Designing a minibinder against a GatB/YqeY domain protein

A methionine sits at the heart of this site, its greasy, flexible side chain flanked by lysines on a mostly helical surface. It belongs to the target, a GatB/YqeY domain-containing protein from a Paceibacterota bacterium. Every structure and binding outcome here is predicted by computer, not measured.

Target sequence: MSLQEQLMDEMKTAMKAKDLVRLNIIRLIRSEVKNFEIDHGLADDPTVEKLIKKMLNQQLDALEDFKKAGREDLINEAEAEIKVLKSYLPEQVSDQELEKFIQEFVNKSDLKDFGPLMGKITKELAAKADGSRVATMLKKVLAN

Starting binder, 72 residues: MEEELFKFLPEILEPFGVEEVDEEEISRFLKKHMGMTIDEAYEAYKRVAFGPPLPREEFLKALYSMLKIFEE

The methionine is the target's Met15. The binder approaches it with helices 1 and 4, while a loop reaches target Arg27. Swaps always belong to the binder. Each mutant is built on and compared with the reference, the best design so far.

1. Problem: Binder Phe50, in the loop, rests against target Arg27. Is F50R predicted to bind worse than the reference? Solution: No, they are comparable, so the reference stays. Arg50 still touches Arg27 despite their like charges, though binder Phe8 loses Arg27 and binder Glu11 loses its salt bridge to target Arg30. The ring at position 50 seems dispensable.

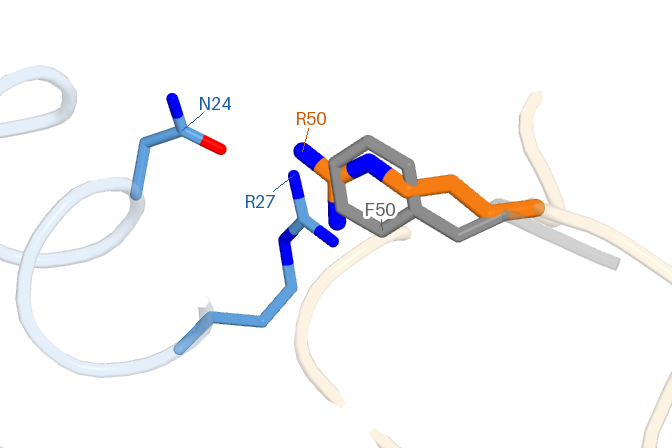
F50R beside target Asn24 and Arg27, with the old side chain gray, the new one orange and target residues blue. Only one of the repeated predictions is pictured each time, with dashes for its possible hydrogen bonds; the text counts only contacts that most of the models share.

2. Problem: Binder Ile69, on helix 4, lies against target Lys12 and Lys16. Does I69D enhance predicted binding? Solution: No, it greatly reduces it, and the model finds no convincing placement. An acid between lysines sounds attractive, but lysine has a long hydrocarbon stem, and a short, charged aspartate probably covers it poorly.

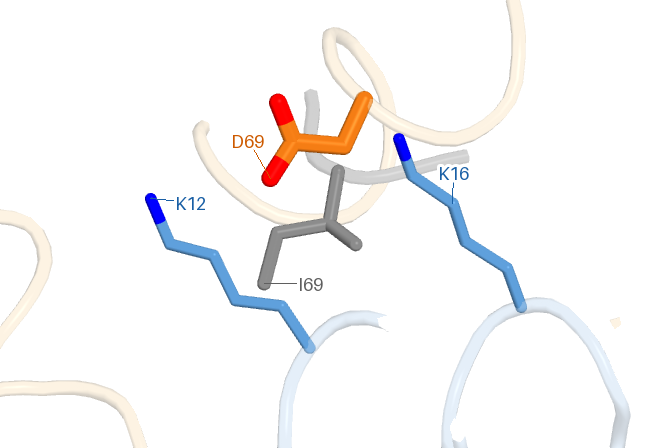
I69D with target Lys12 and Lys16.

3. Problem: Binder Thr37, a loop residue, has no consistent target contact, while Phe50 touches target Arg27. A colleague expects T37S+F50E to bind more poorly; does the prediction agree? Solution: No, binding is comparable, and neither swap is kept. Ser37 stays clear, Glu50 forms a salt bridge with Arg27, and binder Glu2 reaches target Lys18. Perhaps water competes too well for this charge pair to pay.

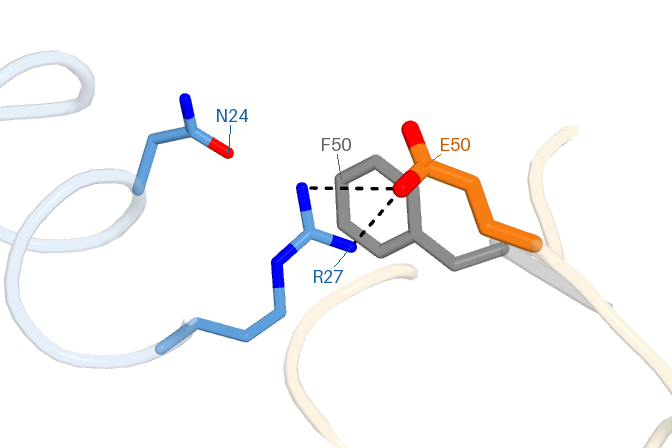
F50E with target Asn24 and Arg27.

4. Problem: Binder Phe50 meets target Arg27, and Glu72, the last residue, forms salt bridges with target Lys12 and Lys16. Is predicted binding worse or better with F50P+E72W? Solution: Worse, with no reliable binding arrangement. Tryptophan cannot replace those salt bridges, and proline may distort the loop; either could be responsible.

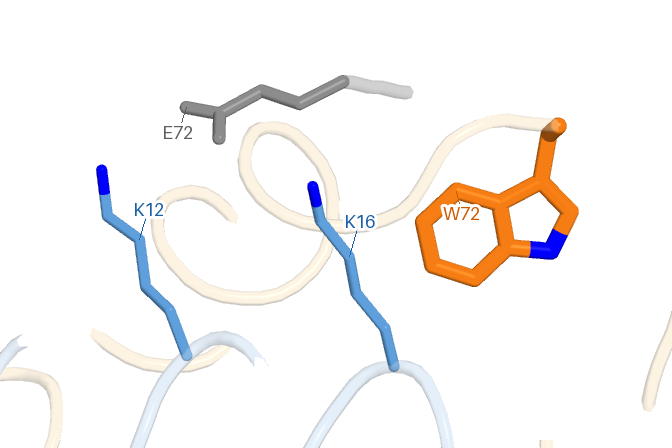
E72W laid onto the earlier design's pose, with target Lys12 and Lys16.

5. Problem: Binder Glu4, on helix 1, touches target Leu20, and Ile69 touches target Lys12 and Lys16. Is E4K+I69V modelled as a worse binder than the reference? Solution: Yes, worse, and its placement is uncertain. Lys4 brings positive charge toward a positive surface, while valine offers less hydrocarbon than isoleucine. The two effects cannot be separated.

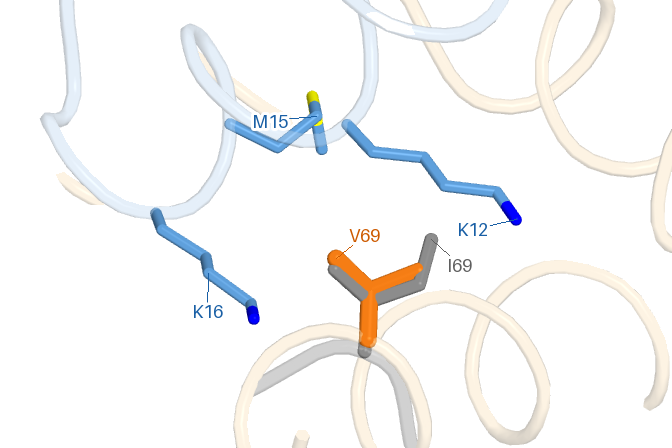
I69V with target Lys12, Met15 and Lys16.

6. Problem: Binder Glu4 lies against target Leu20, and its neighbour Leu5 against target Met15 and Lys18. Should we expect E4R+L5K to enhance binding? Solution: No, predicted binding falls sharply, leaving no trustworthy pose. Adding positive charges near Lys18 while removing a leucine from the methionine plausibly combines repulsion with lost hydrophobic contact.

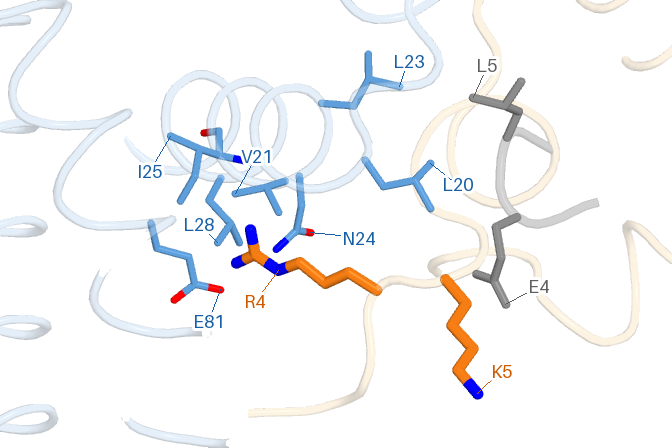
E4R+L5K laid onto the earlier design's pose, with target residues including Leu20, Leu23 and Asn24.

7. Problem: Binder Phe8, on helix 1, nestles against target Leu23, Asn24 and Arg27. Is my colleague right that F8L is predicted to bind more poorly? Solution: Yes, far more poorly, and the model cannot place it with confidence. Leucine is hydrophobic too, so the site probably needs the ring's reach and flat face.

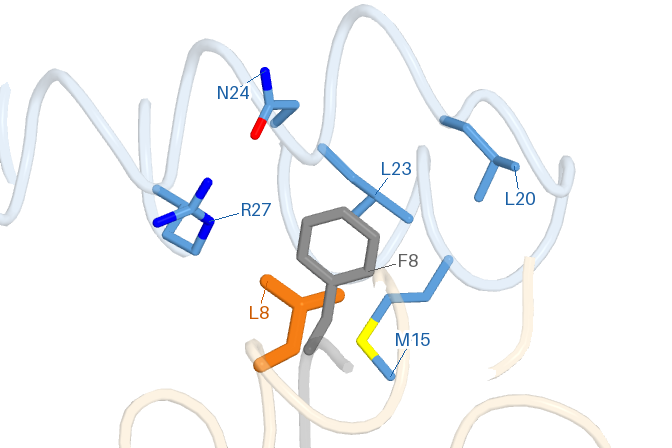
F8L with target Met15, Leu20, Leu23, Asn24 and Arg27.

8. Problem: Binder Glu4 again starts against target Leu20, and Leu5 against target Met15 and Lys18. Is computed binding worse or better with E4I+L5I? Solution: Much worse, with no dependable pose. Isoleucine branches close to the backbone, which may suit this helix or the fit against Met15 poorly. The pair also removes an acid, so the cause remains open.

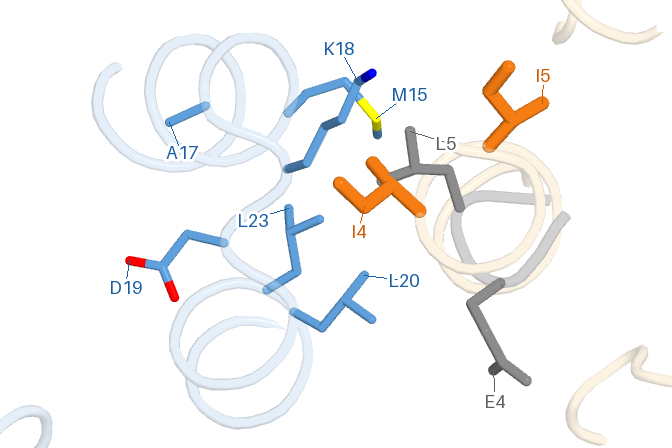
E4I+L5I laid onto the earlier design's pose, with target residues including Met15, Lys18 and Leu20.

9. Problem: Binder Ser65, on helix 4, makes no lasting contact with the target. Is S65I predicted to bind worse than the reference? Solution: No, it is better, and becomes the reference. Ile65 also stays off the target, while target Met11 trades contact with binder Phe16 for binder Ile12. These contacts hardly explain the gain; firmer packing within the binder is one possibility.

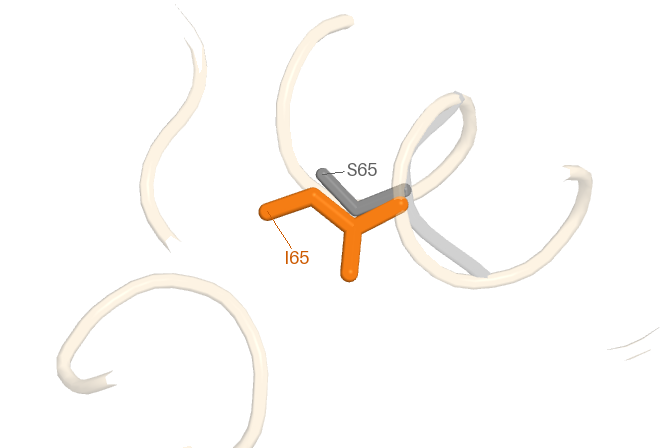
S65I, with no target residue close enough to be drawn.

10. Problem: On helix 1, binder Glu11 touches target Arg27 and pairs with Arg30, while binder Phe16 touches target Met8 and Lys12. Does E11F+F16R enhance modelled binding? Solution: No, it reduces it. Phe11 meets target Met11 and Arg27 and hydrogen-bonds through its backbone to Arg30, but Arg16 finds no stable partner. Binder Glu14 exchanges its salt bridges to target Arg30 and Lys34 for one to Lys12. The new contacts apparently fail to repay the losses.

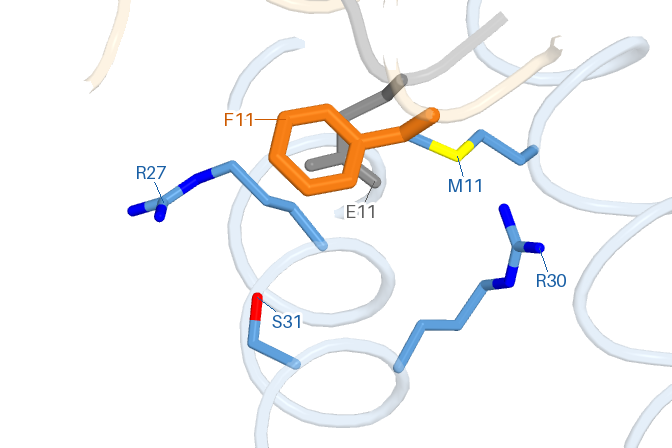
E11F with target Met11, Arg27, Arg30 and Ser31.

11. Problem: Binder Phe50 touches target Arg27, and Ile69 now touches target Lys12, Met15 and Lys16. Would you share a colleague's view that F50R+I69W should bind more poorly? Solution: It is predicted to bind more strongly, and both swaps join the reference. Arg50 sits against Arg27, and Trp69 keeps isoleucine's partners. Binder Glu72 gains a salt bridge to Lys16, and binder Glu11 reaches target Met11. A broad ring may cover the lysine stems better, and F50R alone was neutral earlier, but I69W is never tested alone.

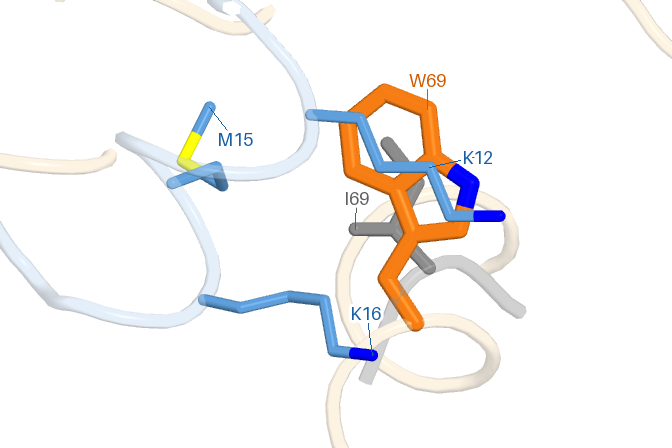
I69W with target Lys12, Met15 and Lys16.

12. Problem: Binder Leu5 contacts target Met15, Lys18 and Leu20, and Arg50 lies beside target Arg27. Is predicted binding worse or better with L5Y+R50E? Solution: Far worse, even though Tyr5 adds target Leu23 and Glu50 pairs with Arg27. Binder Glu2 loses target Lys18, and binder Lys7 comes near the like-charged Arg27. Tyrosine's bulk may shift helix 1, though neither swap is isolated.

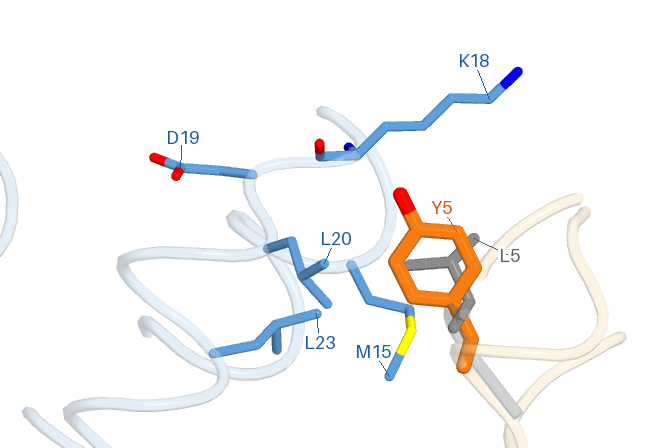
L5Y with target Met15, Lys18, Asp19, Leu20 and Leu23.

13. Problem: Binder Glu4 touches target Leu20, and Phe70, on helix 4, covers target Met15 and Lys16. Is E4N+F70Y computed to bind worse than the reference? Solution: Yes, much worse. Asn4 keeps Leu20, and Tyr70 keeps Lys16 but trades packing against Met15 for a hydrogen bond to its backbone. Binder Glu2 loses its salt bridge to target Lys18. Lost hydrophobic contact or lost charge could each contribute.

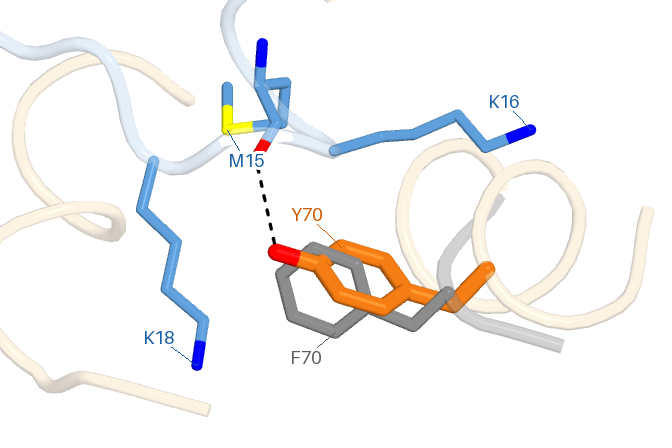
F70Y with target Met15, Lys16 and Lys18.

14. Problem: On helix 1, binder Glu11 touches target Met11 and Arg27, and binder Pro15 touches target Met8. Does E11D+P15A enhance predicted binding? Solution: Yes, and both swaps are carried forward. Asp11 keeps the same partners, Ala15 only grazes target Met8, Met11 and Arg30, and binder Ile12 loses Met11. The contacts do not account for the improvement. Replacing proline may relax the helix, but the credit belongs to the pair.

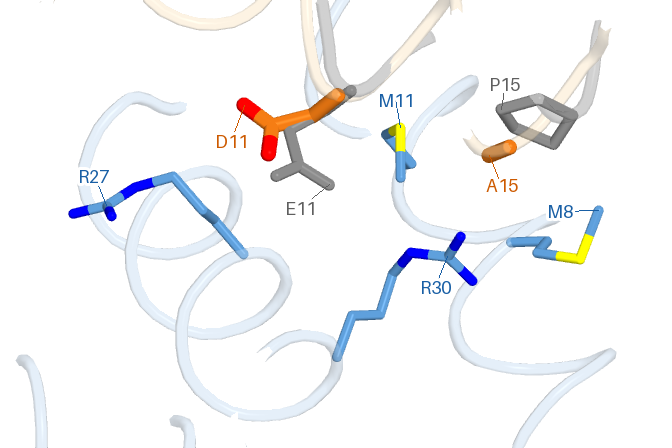
E11D+P15A with target Met8, Met11, Arg27 and Arg30.

15. Problem: Binder Phe70 lies over target Met15 and Lys16. My colleague thinks F70S will bind more poorly; do the computations concur? Solution: Yes, predicted binding drops steeply. Ser70 holds no regular contact, and binder Glu72 loses its salt bridge to Lys16. A small polar side chain presumably leaves the methionine partly uncovered.

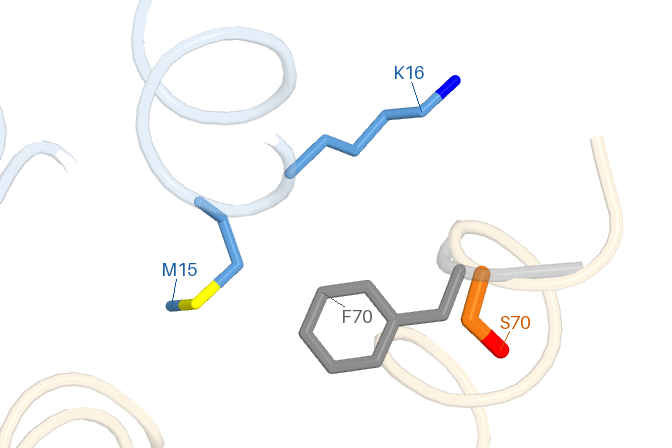
F70S with target Met15 and Lys16.

16. Problem: Binder Glu4 rests against target Leu20, and Arg50 against target Arg27. Is modelled binding worse or better with E4F+R50M? Solution: Worse. Met50 keeps the Arg27 contact without the like charge, but Phe4 merely brushes Leu20, and binder Leu5 loses that leucine. The added hydrophobic bulk seems to find little to bury.

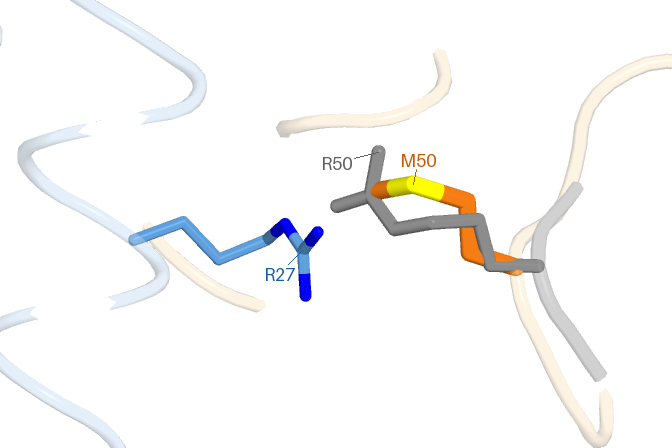
R50M with target Arg27.

17. Problem: Binder Glu14, on helix 1, forms a salt bridge with target Lys34, and Arg50 touches target Arg27. Is E14R+R50E predicted to bind worse than the reference? Solution: No, they are comparable, and the reference stands. Arg14 sits near the like-charged Lys34, Glu50 pairs with Arg27, and binder Lys7 adds a backbone hydrogen bond to Arg27. The charge changes may cancel, or both may matter little.

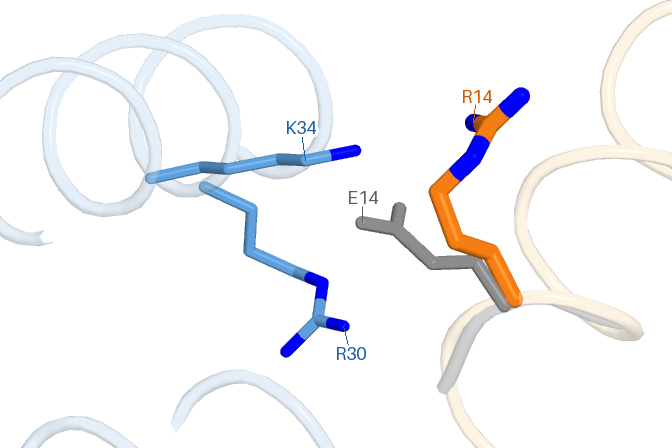
E14R with target Arg30 and Lys34.

18. Problem: Binder Phe16 leans against target Met8. Does F16L enhance computed binding? Solution: No, it reduces it. Leu16 makes no persistent contact, binder Phe8 loses target Arg27, and binder Glu72 loses its salt bridge to target Lys16. Leucine is probably too short to reach Met8, letting the interface loosen elsewhere.

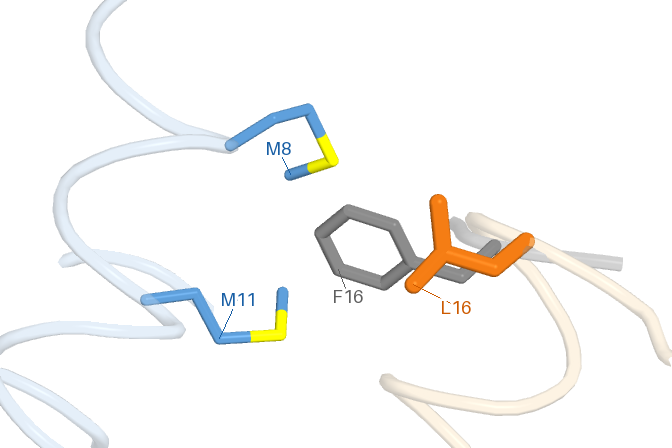
F16L with target Met8 and Met11.

19. Problem: Binder Ile12, on helix 1, touches target Met15, and Trp69 spans target Lys12, Met15 and Lys16. Is my colleague right to expect poorer binding from I12Y+W69Y? Solution: Yes, the prediction is far poorer, with no credible pose. Tyr12 may crowd the methionine, or Tyr69 may cover less than tryptophan; this pair cannot tell us which.

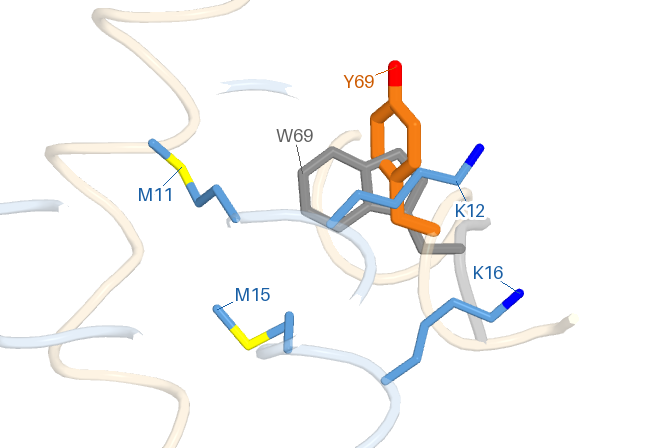
W69Y laid onto the earlier design's pose, with target Met11, Lys12, Met15 and Lys16.

The best design is mutant 14, carrying E11D+P15A+F50R+S65I+I69W. It is predicted to bind far better than the start, with a confidently modelled interface.

Final binder: MEEELFKFLPDILEAFGVEEVDEEEISRFLKKHMGMTIDEAYEAYKRVARGPPLPREEFLKALYIMLKWFEE

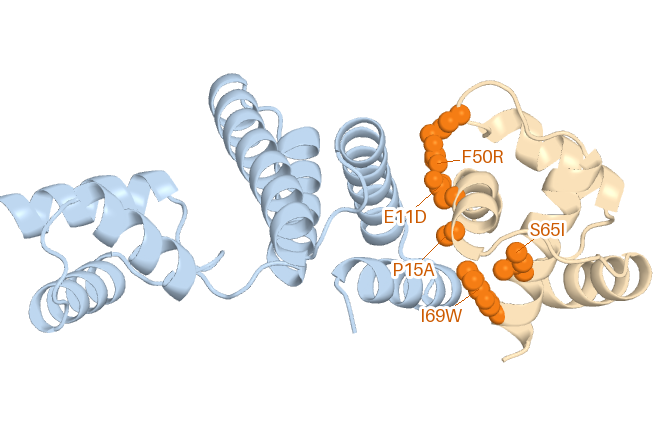
The final complex, with the target pale blue, the binder pale orange and side chains that differ from the start as orange spheres.

What does this target want? The predictions favor a hydrophobic collar around its Met15, supplied by binder Leu5, Ile12, Met66, Trp69 and Phe70, the last two also covering target lysines. They favor rings at binder position 8, against target Leu23, Asn24 and Arg27, and at position 16, against target Met8. Leucine falls short at both.

Around the edge, the best model pairs binder Glu2, Glu14 and Glu72 with target lysines, while position 50 can accommodate either charge. Binder Ile65 and the Asp11 and Ala15 pair are also favored, for reasons the contacts leave unclear. The predictions argue against small polar or acidic residues in the collar, as Ser70 and Asp69 show. They also urge caution at positions 4 and 5, where every swap, always made alongside another, lowers predicted binding.